# Side-chain replacements in a nanobody against a cupin domain protein

The target was a cupin domain-containing protein from Sphingomonadales.

Target sequence: MPGQVYSGTVADLPRESRFGNKYHRTGLAMDAANVCFVWLDPDAFAEVAAADGTAPCHSHPFDMMIYVLEGNLRFRAGDKDHYLAGGDFIYVPRDVPHGGRPADHKPVHLMEMFAPLRTDYLYICEHQLGYKQAPRNPDGSRVDTRSVLEAAADMGDSLLQPQD

Starting nanobody, numbered sequentially rather than by an antibody scheme: QVQLQESGGGLVQPGGSLRLSCAASGRTSSSDPVSWFRQAPGKEREFVATALRSGGFAFYADSVQGRFTVSRDNAKNTVYLQMNSLKPEDTAVYYCAISVREGYGGSRFYWGQGTQVTVSS

In silico complex, binder last:
Amino acid sequence: MPGQVYSGTVADLPRESRFGNKYHRTGLAMDAANVCFVWLDPDAFAEVAAADGTAPCHSHPFDMMIYVLEGNLRFRAGDKDHYLAGGDFIYVPRDVPHGGRPADHKPVHLMEMFAPLRTDYLYICEHQLGYKQAPRNPDGSRVDTRSVLEAAADMGDSLLQPQD
Amino acid sequence: QVQLQESGGGLVQPGGSLRLSCAASGRTSSSDPVSWFRQAPGKEREFVATALRSGGFAFYADSVQGRFTVSRDNAKNTVYLQMNSLKPEDTAVYYCAISVREGYGGSRFYWGQGTQVTVSS
């Protein structure tokens, strides 16, 4: 992790699934910050949404930046709703309550960045300790490899805290 | 509520070693990560190392990789930071911290009071 240059494809990184198996994530860490790539299924948090349709809110003592890569996110921060499409961002200062879910029953892909380093998420970054760059064909295209997916299966929910 | 107490800091010459301890009390779990951070005068607090679980994986900042080792004794509810090959730039107040996860992605972070490490010739 620290002290090595490496590169890869986020889609090939191991993921964990949480919250009724509708929320999927993987992480990358560096000394000062970490990122979490999140995929929300179309109905993520639908069964636990508040009466007004917002996702359950939570807070943490880390500043957070969210960038939406694809999809439409309905995101409550403080007492206001924000609708974020692909290309949009939101900054959430530490300890501000927030929560998000798909706005339109379609999938959402987003990136969360945390600073200072969010150490309770380092367990989803453990693949970095043994990460090897996926092989490439001479023309730069990706070679299909099962080893990343096999490592993800080995590191899945068995490394997680109780989800409830 | 969780309380953390660091110990083992002191003055040491370059190339020397120290072992820091972080004793935790209150409501904790052996699966809650325990981390070391440090803060030098005039600088922001920076990550040093995290013990993810007993006998398992650990993460280290680039500047300490290969010199520092974190370990965990669950029976004593204590985490250790073994610091070897110390350099003047390791001079800082060292803090331990524990992160306790709360539902739906929340977290509560508890800090110790810190212990001074000074590396000087």
């Amino acid at each position: 992790m620290p002290g090595q240059v490496y590169s890869g494809t986020v889609a090939d990184l191991p993921r964990e699934s949480r919250f009724g198996n509708k929320y999927h994530r993987t992480g990358l860490a560096m000394d000062a910050a970490n990122v979490c790539f999140v995929w929300l299924d179309p109905d993520a948090f639908a069964e636990v949404a508040a009466a007004d349709g917002t996702a359950p809110c939570h807070s943490h003592p880390f500043d957070m930046m969210i960038y939406v890569l694809e999809g439409n996110l309905r995101f409550r921060a403080g007492d206001k709703d924000h609708y974020l499409a692909g290309g949009d961002f939101i900054y959430v200062p530490r300890d501000v309550p927030h929560g998000g879910r798909p706005a339109d029953h379609k999938p959402v892909h987003l990136m969360e960045m945390f600073a200072p380093l969010r150490t309770d998420y380092l367990y989803i970054c453990e693949h970095q300790l043994g990460y090897k760059q996926a092989p490439r064909n001479p023309d730069g295209s990706r070679v299909d490899t099962r080893s990343v997916l096999e490592a993800a299966a080995d590191m899945g929910d068995s490394l997680l805290q109780p989800q409830d | 509520q969780v309380q953390l107490q660091e110990s083992g800091g002191g003055l040491v010459q370059p190339g020397g070693s120290l072992r820091l301890s972080c004793a935790a009390s209150g409501r904790t779990s052996s699966s809650d990560p325990v981390s070391w951070f440090r803060q030098a005068p005039g600088k922001e607090r920076e990550f040093v190392a995290t013990a993810l679980r007993s006998g398992g994986f650990a993460f280290y900042a680039d500047s300490v990789q290969g010199r520092f080792t974190v370990s965990r004794d669950n029976a004593k509810n204590t985490v250790y930071l073994q610091m070897n090959s110390l350099k003047p730039e390791d001079t800082a107040v060292y803090y331990c911290a524990i992160s306790v996860r709360e539902g739906y992605g929340g977290s509560r972070f508890y800090w110790g009071q810190g212990t001074q490490v000074t590396v000087s010739s």

All structures and binding effects described here were computed, and none has been tested by experiment.

Variant 1. Ser35Thr + Phe57Trp + Arg101Lys + Gly103Phe, spread over all three binding loops (CDRs), greatly reduced predicted binding relative to the starting design, which remained the baseline. The binder's Ser35 had hydrogen-bonded to target Thr119, Phe57 had rested against target Glu126, and Arg101 had engaged target Asp120 and Tyr123, while Gly103 only grazed the surface. The variant could not be placed reliably, so no single replacement could be blamed.

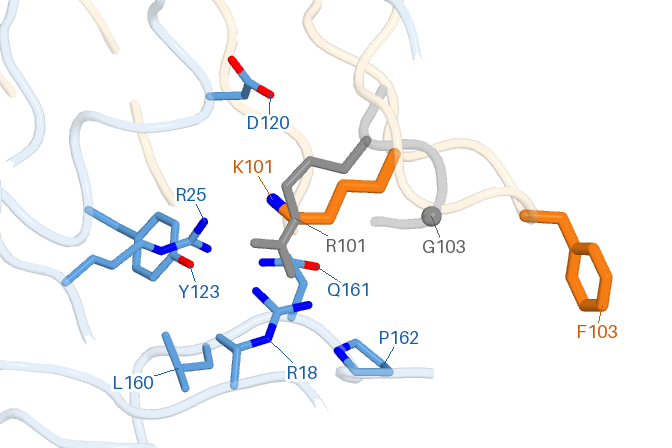
Arg101Lys and Gly103Phe laid onto the earlier pose near target Arg18, Arg25, Asp120 and Tyr123, with old side chains gray, new ones orange and target residues blue. These views use one predicted model apiece and draw its polar contacts as dashes; the description keeps to bonds found in a majority of the models.

Variant 2. Ser107Ile, in CDR3, was expected to reduce affinity and was dropped. Serine had made a backbone-to-backbone hydrogen bond with target Ser59 and another hydrogen bond with target Asp120. Isoleucine made neither, and the salt bridge from binder Arg53 to target Glu126 also disappeared. A branched side chain with no hydroxyl probably fitted this polar spot poorly.

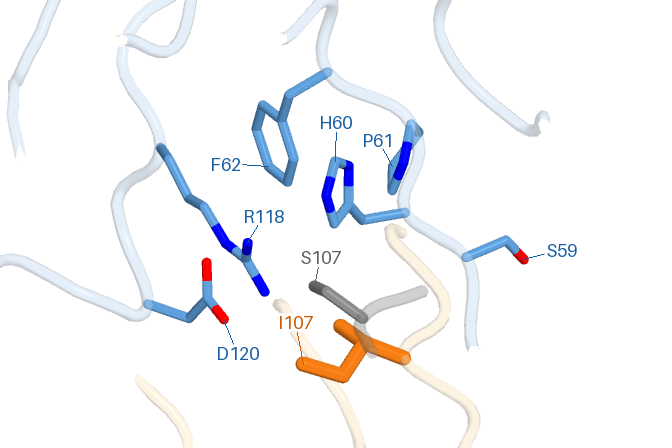
Ser107Ile beside target Ser59, His60, Arg118 and Asp120.

Variant 3. Phe59Leu, in CDR2, made the nanobody less likely to bind, by the model, and was not kept. Phenylalanine had lain against Leu122 and Leu129 in a helical region of the target. The variant gave no dependable pose, but since leucine is also hydrophobic, the result suggested that the ring's size or shape mattered.

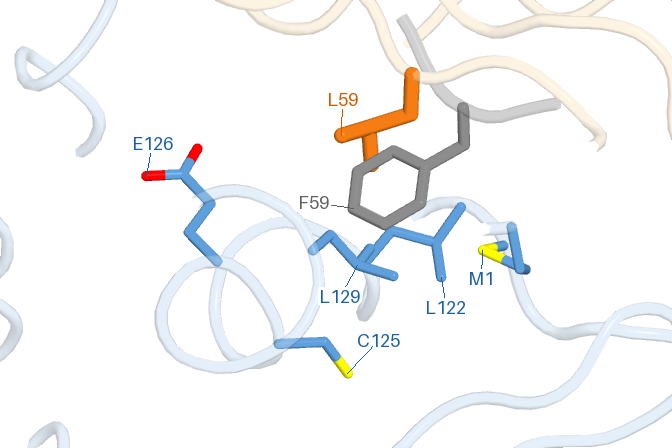
Phe59Leu with target Leu122, Cys125 and Leu129.

Variant 4. Thr50Val + Ala58Tyr + Phe59Trp in CDR2, together with Phe109Gln in CDR3, improved predicted binding and became the baseline. Trp59 retained target Leu122 and Leu129 and also reached target Ala29, Cys125, Gln128 and Lys132. Val50 touched target Leu122 more lightly than threonine had, Tyr58 stayed peripheral, and Gln109 kept phenylalanine's contacts with target Pro61 and Phe62. The backbone of binder Tyr60 gained a hydrogen bond to target Lys132, and binder Ser99 took over from Ser35 in bonding to target Thr119. Tryptophan's broader ring was a plausible contributor, though its effect was not isolated.

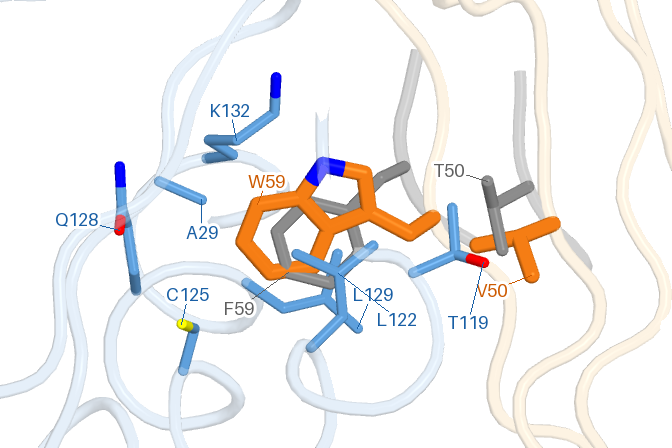
Phe59Trp and Thr50Val among target Ala29, Leu122, Cys125, Leu129 and Lys132.

Variant 5. With Phe57His, in CDR2, predicted binding was essentially unchanged, and the baseline stood. Phenylalanine had leaned on target Glu126 and Met155, whereas histidine only skimmed target Glu126, Ser158 and Leu159. The lost packing apparently contributed little.

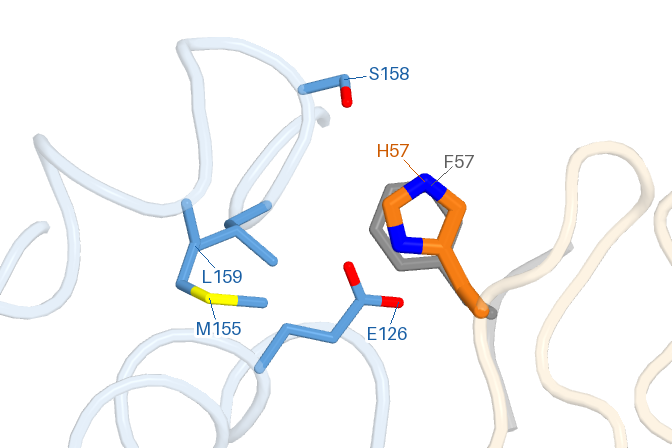
Phe57His near target Glu126, Met155, Ser158 and Leu159.

Variant 6. Leu52Phe + Arg53Asp + Tyr58Asn in CDR2, plus Gly106Ala in CDR3, reduced predicted binding and were discarded. Phe52 kept leucine's contact with target Leu122 but exchanged target Glu126 for Asp120 and Tyr123. Arg53 had been loosely near target Glu126; Asp53 found no stable partner, perhaps because the two acids repelled. Asn58 remained marginal, and Ala106 met target His58 but lost glycine's backbone hydrogen bond to target Arg118. Binder Tyr60, Ser99 and Arg101 also lost hydrogen bonds, leaving several possible causes.

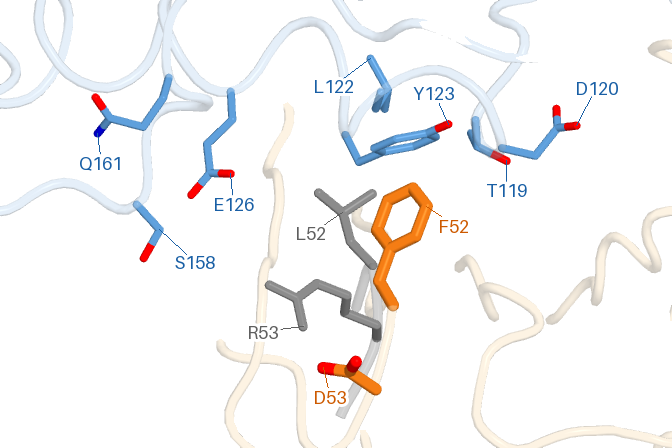
Leu52Phe and Arg53Asp facing target Asp120, Leu122, Tyr123 and Glu126.

Variant 7. Arg53Leu + Trp59Phe + Gly105Val + Gln109Tyr, in CDR2 and CDR3, were expected to reduce affinity sharply, so none was retained. No reliable complex emerged. The set removed a positive charge near target Glu126, shrank the ring at binder position 59 and enlarged the residue beside target Pro61 and Phe62. It also replaced a glycine whose backbone had bonded to target Arg118, possibly straining the loop.

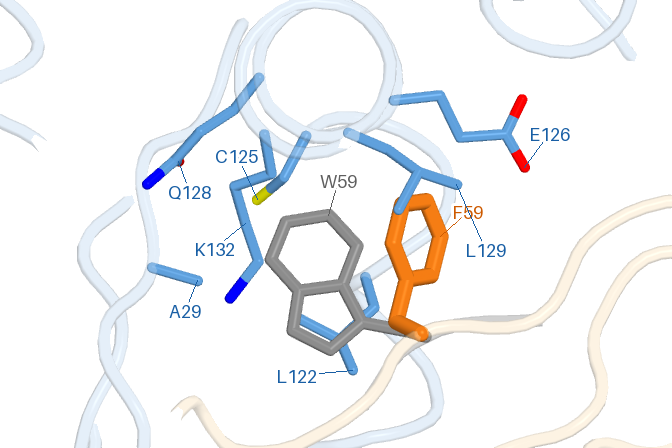
Trp59Phe superimposed on the earlier pose, with target Ala29, Leu122, Leu129 and Lys132.

Variant 8. Phe57Tyr left the design about as likely to bind, by the model, and phenylalanine stayed. Tyrosine kept the contact with target Glu126 but not Met155, and binder Tyr60 lost its backbone bond to target Lys132. Like histidine, it suggested that this CDR2 position tolerated different rings.

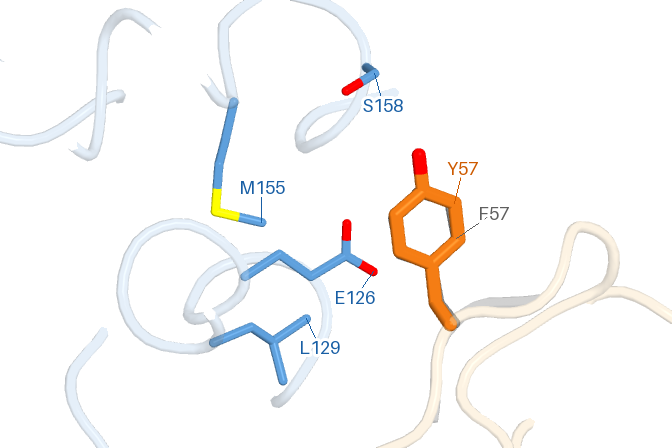
Phe57Tyr beside target Glu126, Leu129 and Met155.

Variant 9. Leu52Asn, in CDR2, had no clear effect on predicted binding and was not adopted. Leucine had contacted target Leu122 and Glu126, while asparagine only brushed target Tyr123. Binder Arg101 loosened its hold, but binder Phe47 and Phe57 now met target Leu122. These neighbors may have compensated by covering the hydrophobic surface.

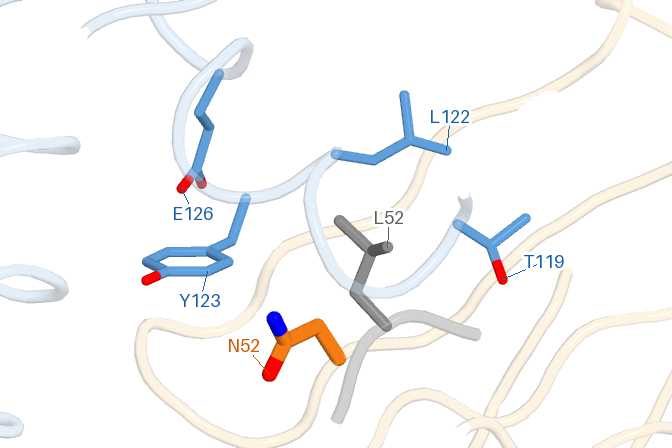
Leu52Asn near target Leu122, Tyr123 and Glu126.

Variant 10. Ser35His, in CDR1, made binding far less likely, by the model, and was rejected. Serine had only slight contact with target Thr119 in the baseline, yet the histidine variant had no trustworthy pose. Binder Phe37 and Phe47 also bordered that threonine, so there was probably no room for a ring. A residue with few contacts can still be tightly limited in size.

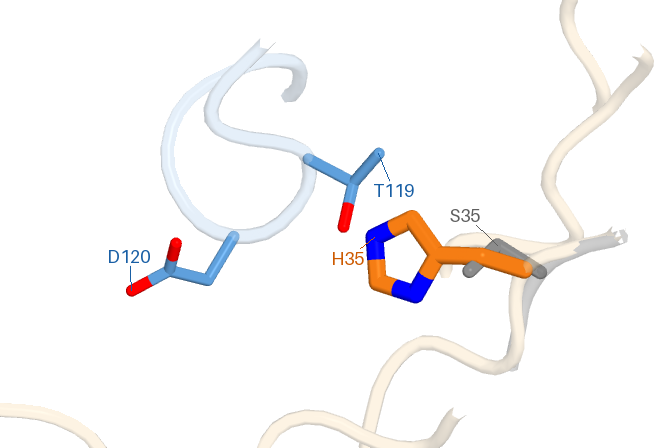
Ser35His laid onto the earlier pose beside target Thr119 and Asp120.

Variant 11. Ser107Gln reduced predicted binding, and serine was retained. Glutamine preserved the hydrogen bonds to target Ser59 and Asp120 and added contact with target Phe62. However, binder Ser99 lost its contacts with target Thr119 and Asp120, and binder Arg101 lost its bond to the Asp120 backbone, although binder Ser35 regained its bond to Thr119. Taken with isoleucine, this suggested that CDR3 needed a small residue here, and that polarity alone was insufficient.

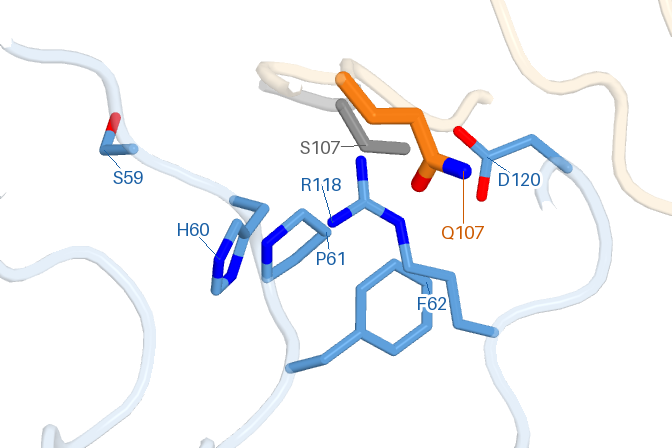
Ser107Gln with target Ser59, Phe62 and Asp120.

Variant 12. Val50Thr in CDR2, with Arg101Glu + Gly105Tyr + Gln109Phe in CDR3, greatly reduced predicted binding, leaving the baseline in place. Arg101 had bonded to the backbone of target Asp120 and lain along target Tyr121 and Tyr123. Glutamate would bring a negative charge near that aspartate, and tyrosine might crowd the glycine site by target Arg118. Without a credible pose, these effects could not be separated from those at binder positions 50 and 109.

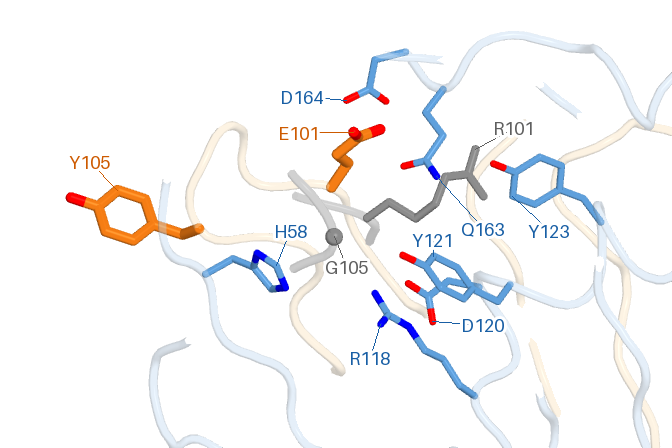
Arg101Glu and Gly105Tyr superimposed on the earlier pose near target Arg118, Asp120, Tyr121 and Tyr123.

Variant 13. Gln109Tyr alone was expected to reduce affinity and was set aside. Tyrosine kept target Phe62 and gained a hydrogen bond to target Thr119, but no longer met target Pro61. Binder Ser99 lost its own bond to Thr119, and binder Arg101 lost its bond to target Asp120 and its contact with Tyr121. The new hydrogen bond seemed to come at the expense of the rest of CDR3.

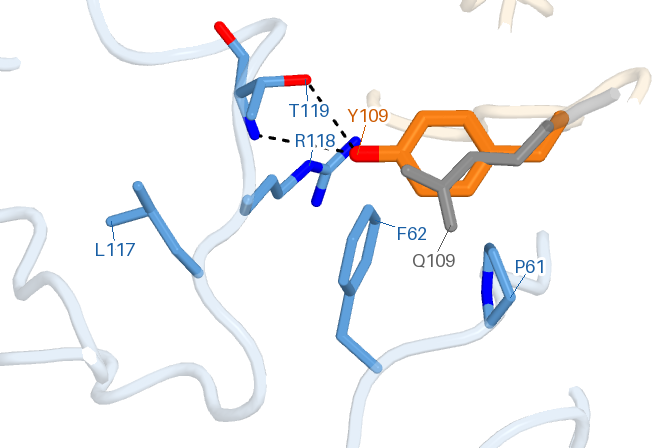
Gln109Tyr beside target Pro61, Phe62 and Thr119.

Variant 14. Val50Thr alone improved predicted binding and gave the new baseline. Valine had only grazed target Thr119 and Leu122, whereas the restored CDR2 threonine sat firmly against Leu122. The two side chains are similar in shape, and no new hydrogen bond appeared, so the contacts explained the preference only partly. The gain in variant 4 had probably come from its other replacements.

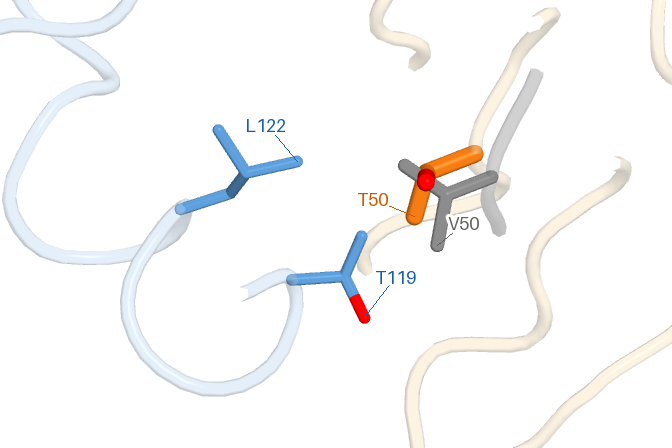
Val50Thr next to target Thr119 and Leu122.

Variant 15. Thr50Met + Arg53Thr + Phe57Ser in CDR2, plus Ser107Arg in CDR3, left the nanobody much less likely to bind, by the model, and were not carried forward. In the baseline, Thr50 met target Leu122, Arg53 formed a salt bridge with target Glu126, and Phe57 touched target Met155. The variant's placement was too uncertain to read contacts from. A long arginine by target Ser59 and Asp120 may have hurt, as other enlargements of Ser107 had, but it was not tested alone.

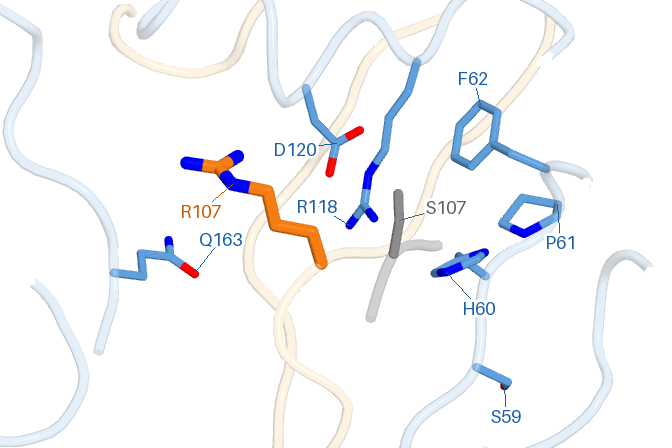
Ser107Arg laid onto the earlier pose among target Ser59, Phe62, Arg118 and Asp120.

Variant 16. Gly103Pro, in CDR3, left predicted binding about the same, and glycine was kept. Glycine had brushed target Phe19, and proline similarly brushed target His58. The loop apparently accepted a stiffer residue at this peripheral position without benefiting from it.

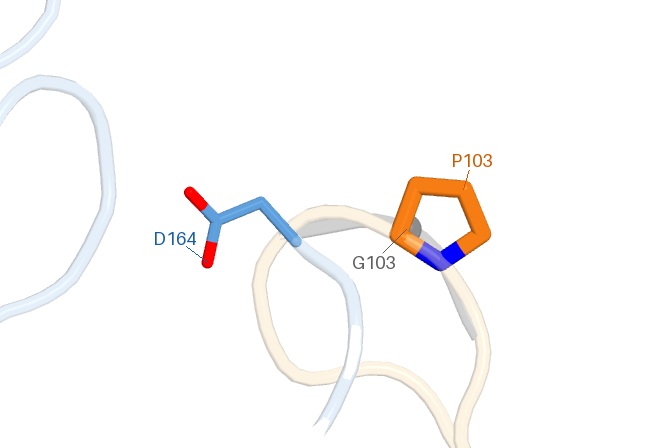
Gly103Pro shown with target Asp164.

Variant 17. Thr50Ala + Tyr58Lys in CDR2, with Tyr104Pro + Gly106Asp in CDR3, were expected to reduce affinity greatly and were dropped. Ala50 weakened the contact with target Leu122, and Lys58 stayed peripheral. Tyr104 had contacted target Phe19, Phe45 and Pro56 and bonded through its backbone to target His58; proline kept only Phe19. Asp106 touched target His58 and bonded to the Ser59 backbone but lost glycine's bond to target Arg118, while binder Arg101 let go of target Asp120. CDR3's grip appeared weakened, though the four effects could not be separated.

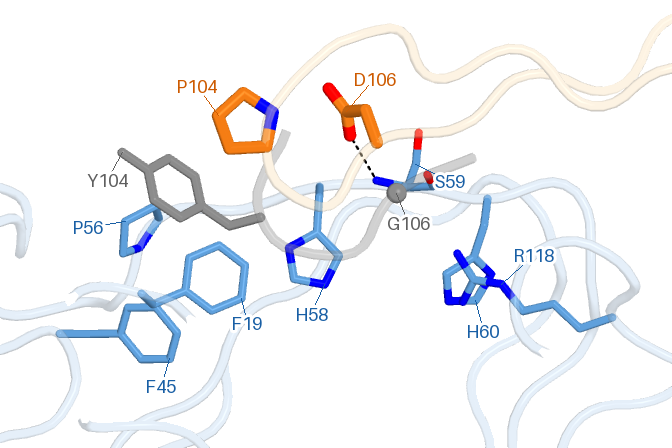
Tyr104Pro and Gly106Asp with target Phe19, Phe45, Pro56, His58, Ser59 and Arg118.

The best design was variant 14, which differed from the start by Ala58Tyr + Phe59Trp + Phe109Gln. Its predicted binding was greatly improved over the start, and its interface was modeled with confidence.

Final sequence: QVQLQESGGGLVQPGGSLRLSCAASGRTSSSDPVSWFRQAPGKEREFVATALRSGGFYWYADSVQGRFTVSRDNAKNTVYLQMNSLKPEDTAVYYCAISVREGYGGSRQYWGQGTQVTVSS

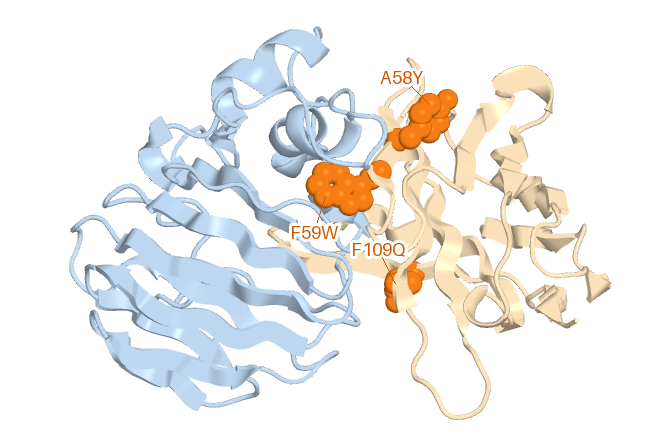
The final complex, with the target pale blue, the binder pale orange and the side chains that differ from the start as orange spheres.

Against the target's helical surface around Leu122 and Leu129, the predictions favored a large aromatic residue at binder position 59, tryptophan in the best design, and threonine over valine at 50. The binder's framework Phe37 and Phe47 covered target Thr119, while binder Arg53 and Asp62 formed salt bridges with target Glu126 and Lys132, though none of these four was varied alone.

In CDR3, the predictions favored a small serine at 107 beside target Ser59 and Asp120, and glutamine over tyrosine at 109. The best design also kept Arg101 along target Asp120, Tyr121 and Tyr123, Tyr104 against target Phe19, Phe45 and Pro56, and glycines at 105 and 106 bonded to target Arg118. Replacing those residues always accompanied poorer predicted binding, but only in combinations.

Binder positions 52, 57 and 103 tolerated the single replacements tried. The predictions argued against added bulk at 35 or 107, leucine at 59, and new contacts gained at the cost of the hydrogen bonds around target Thr119 and Asp120.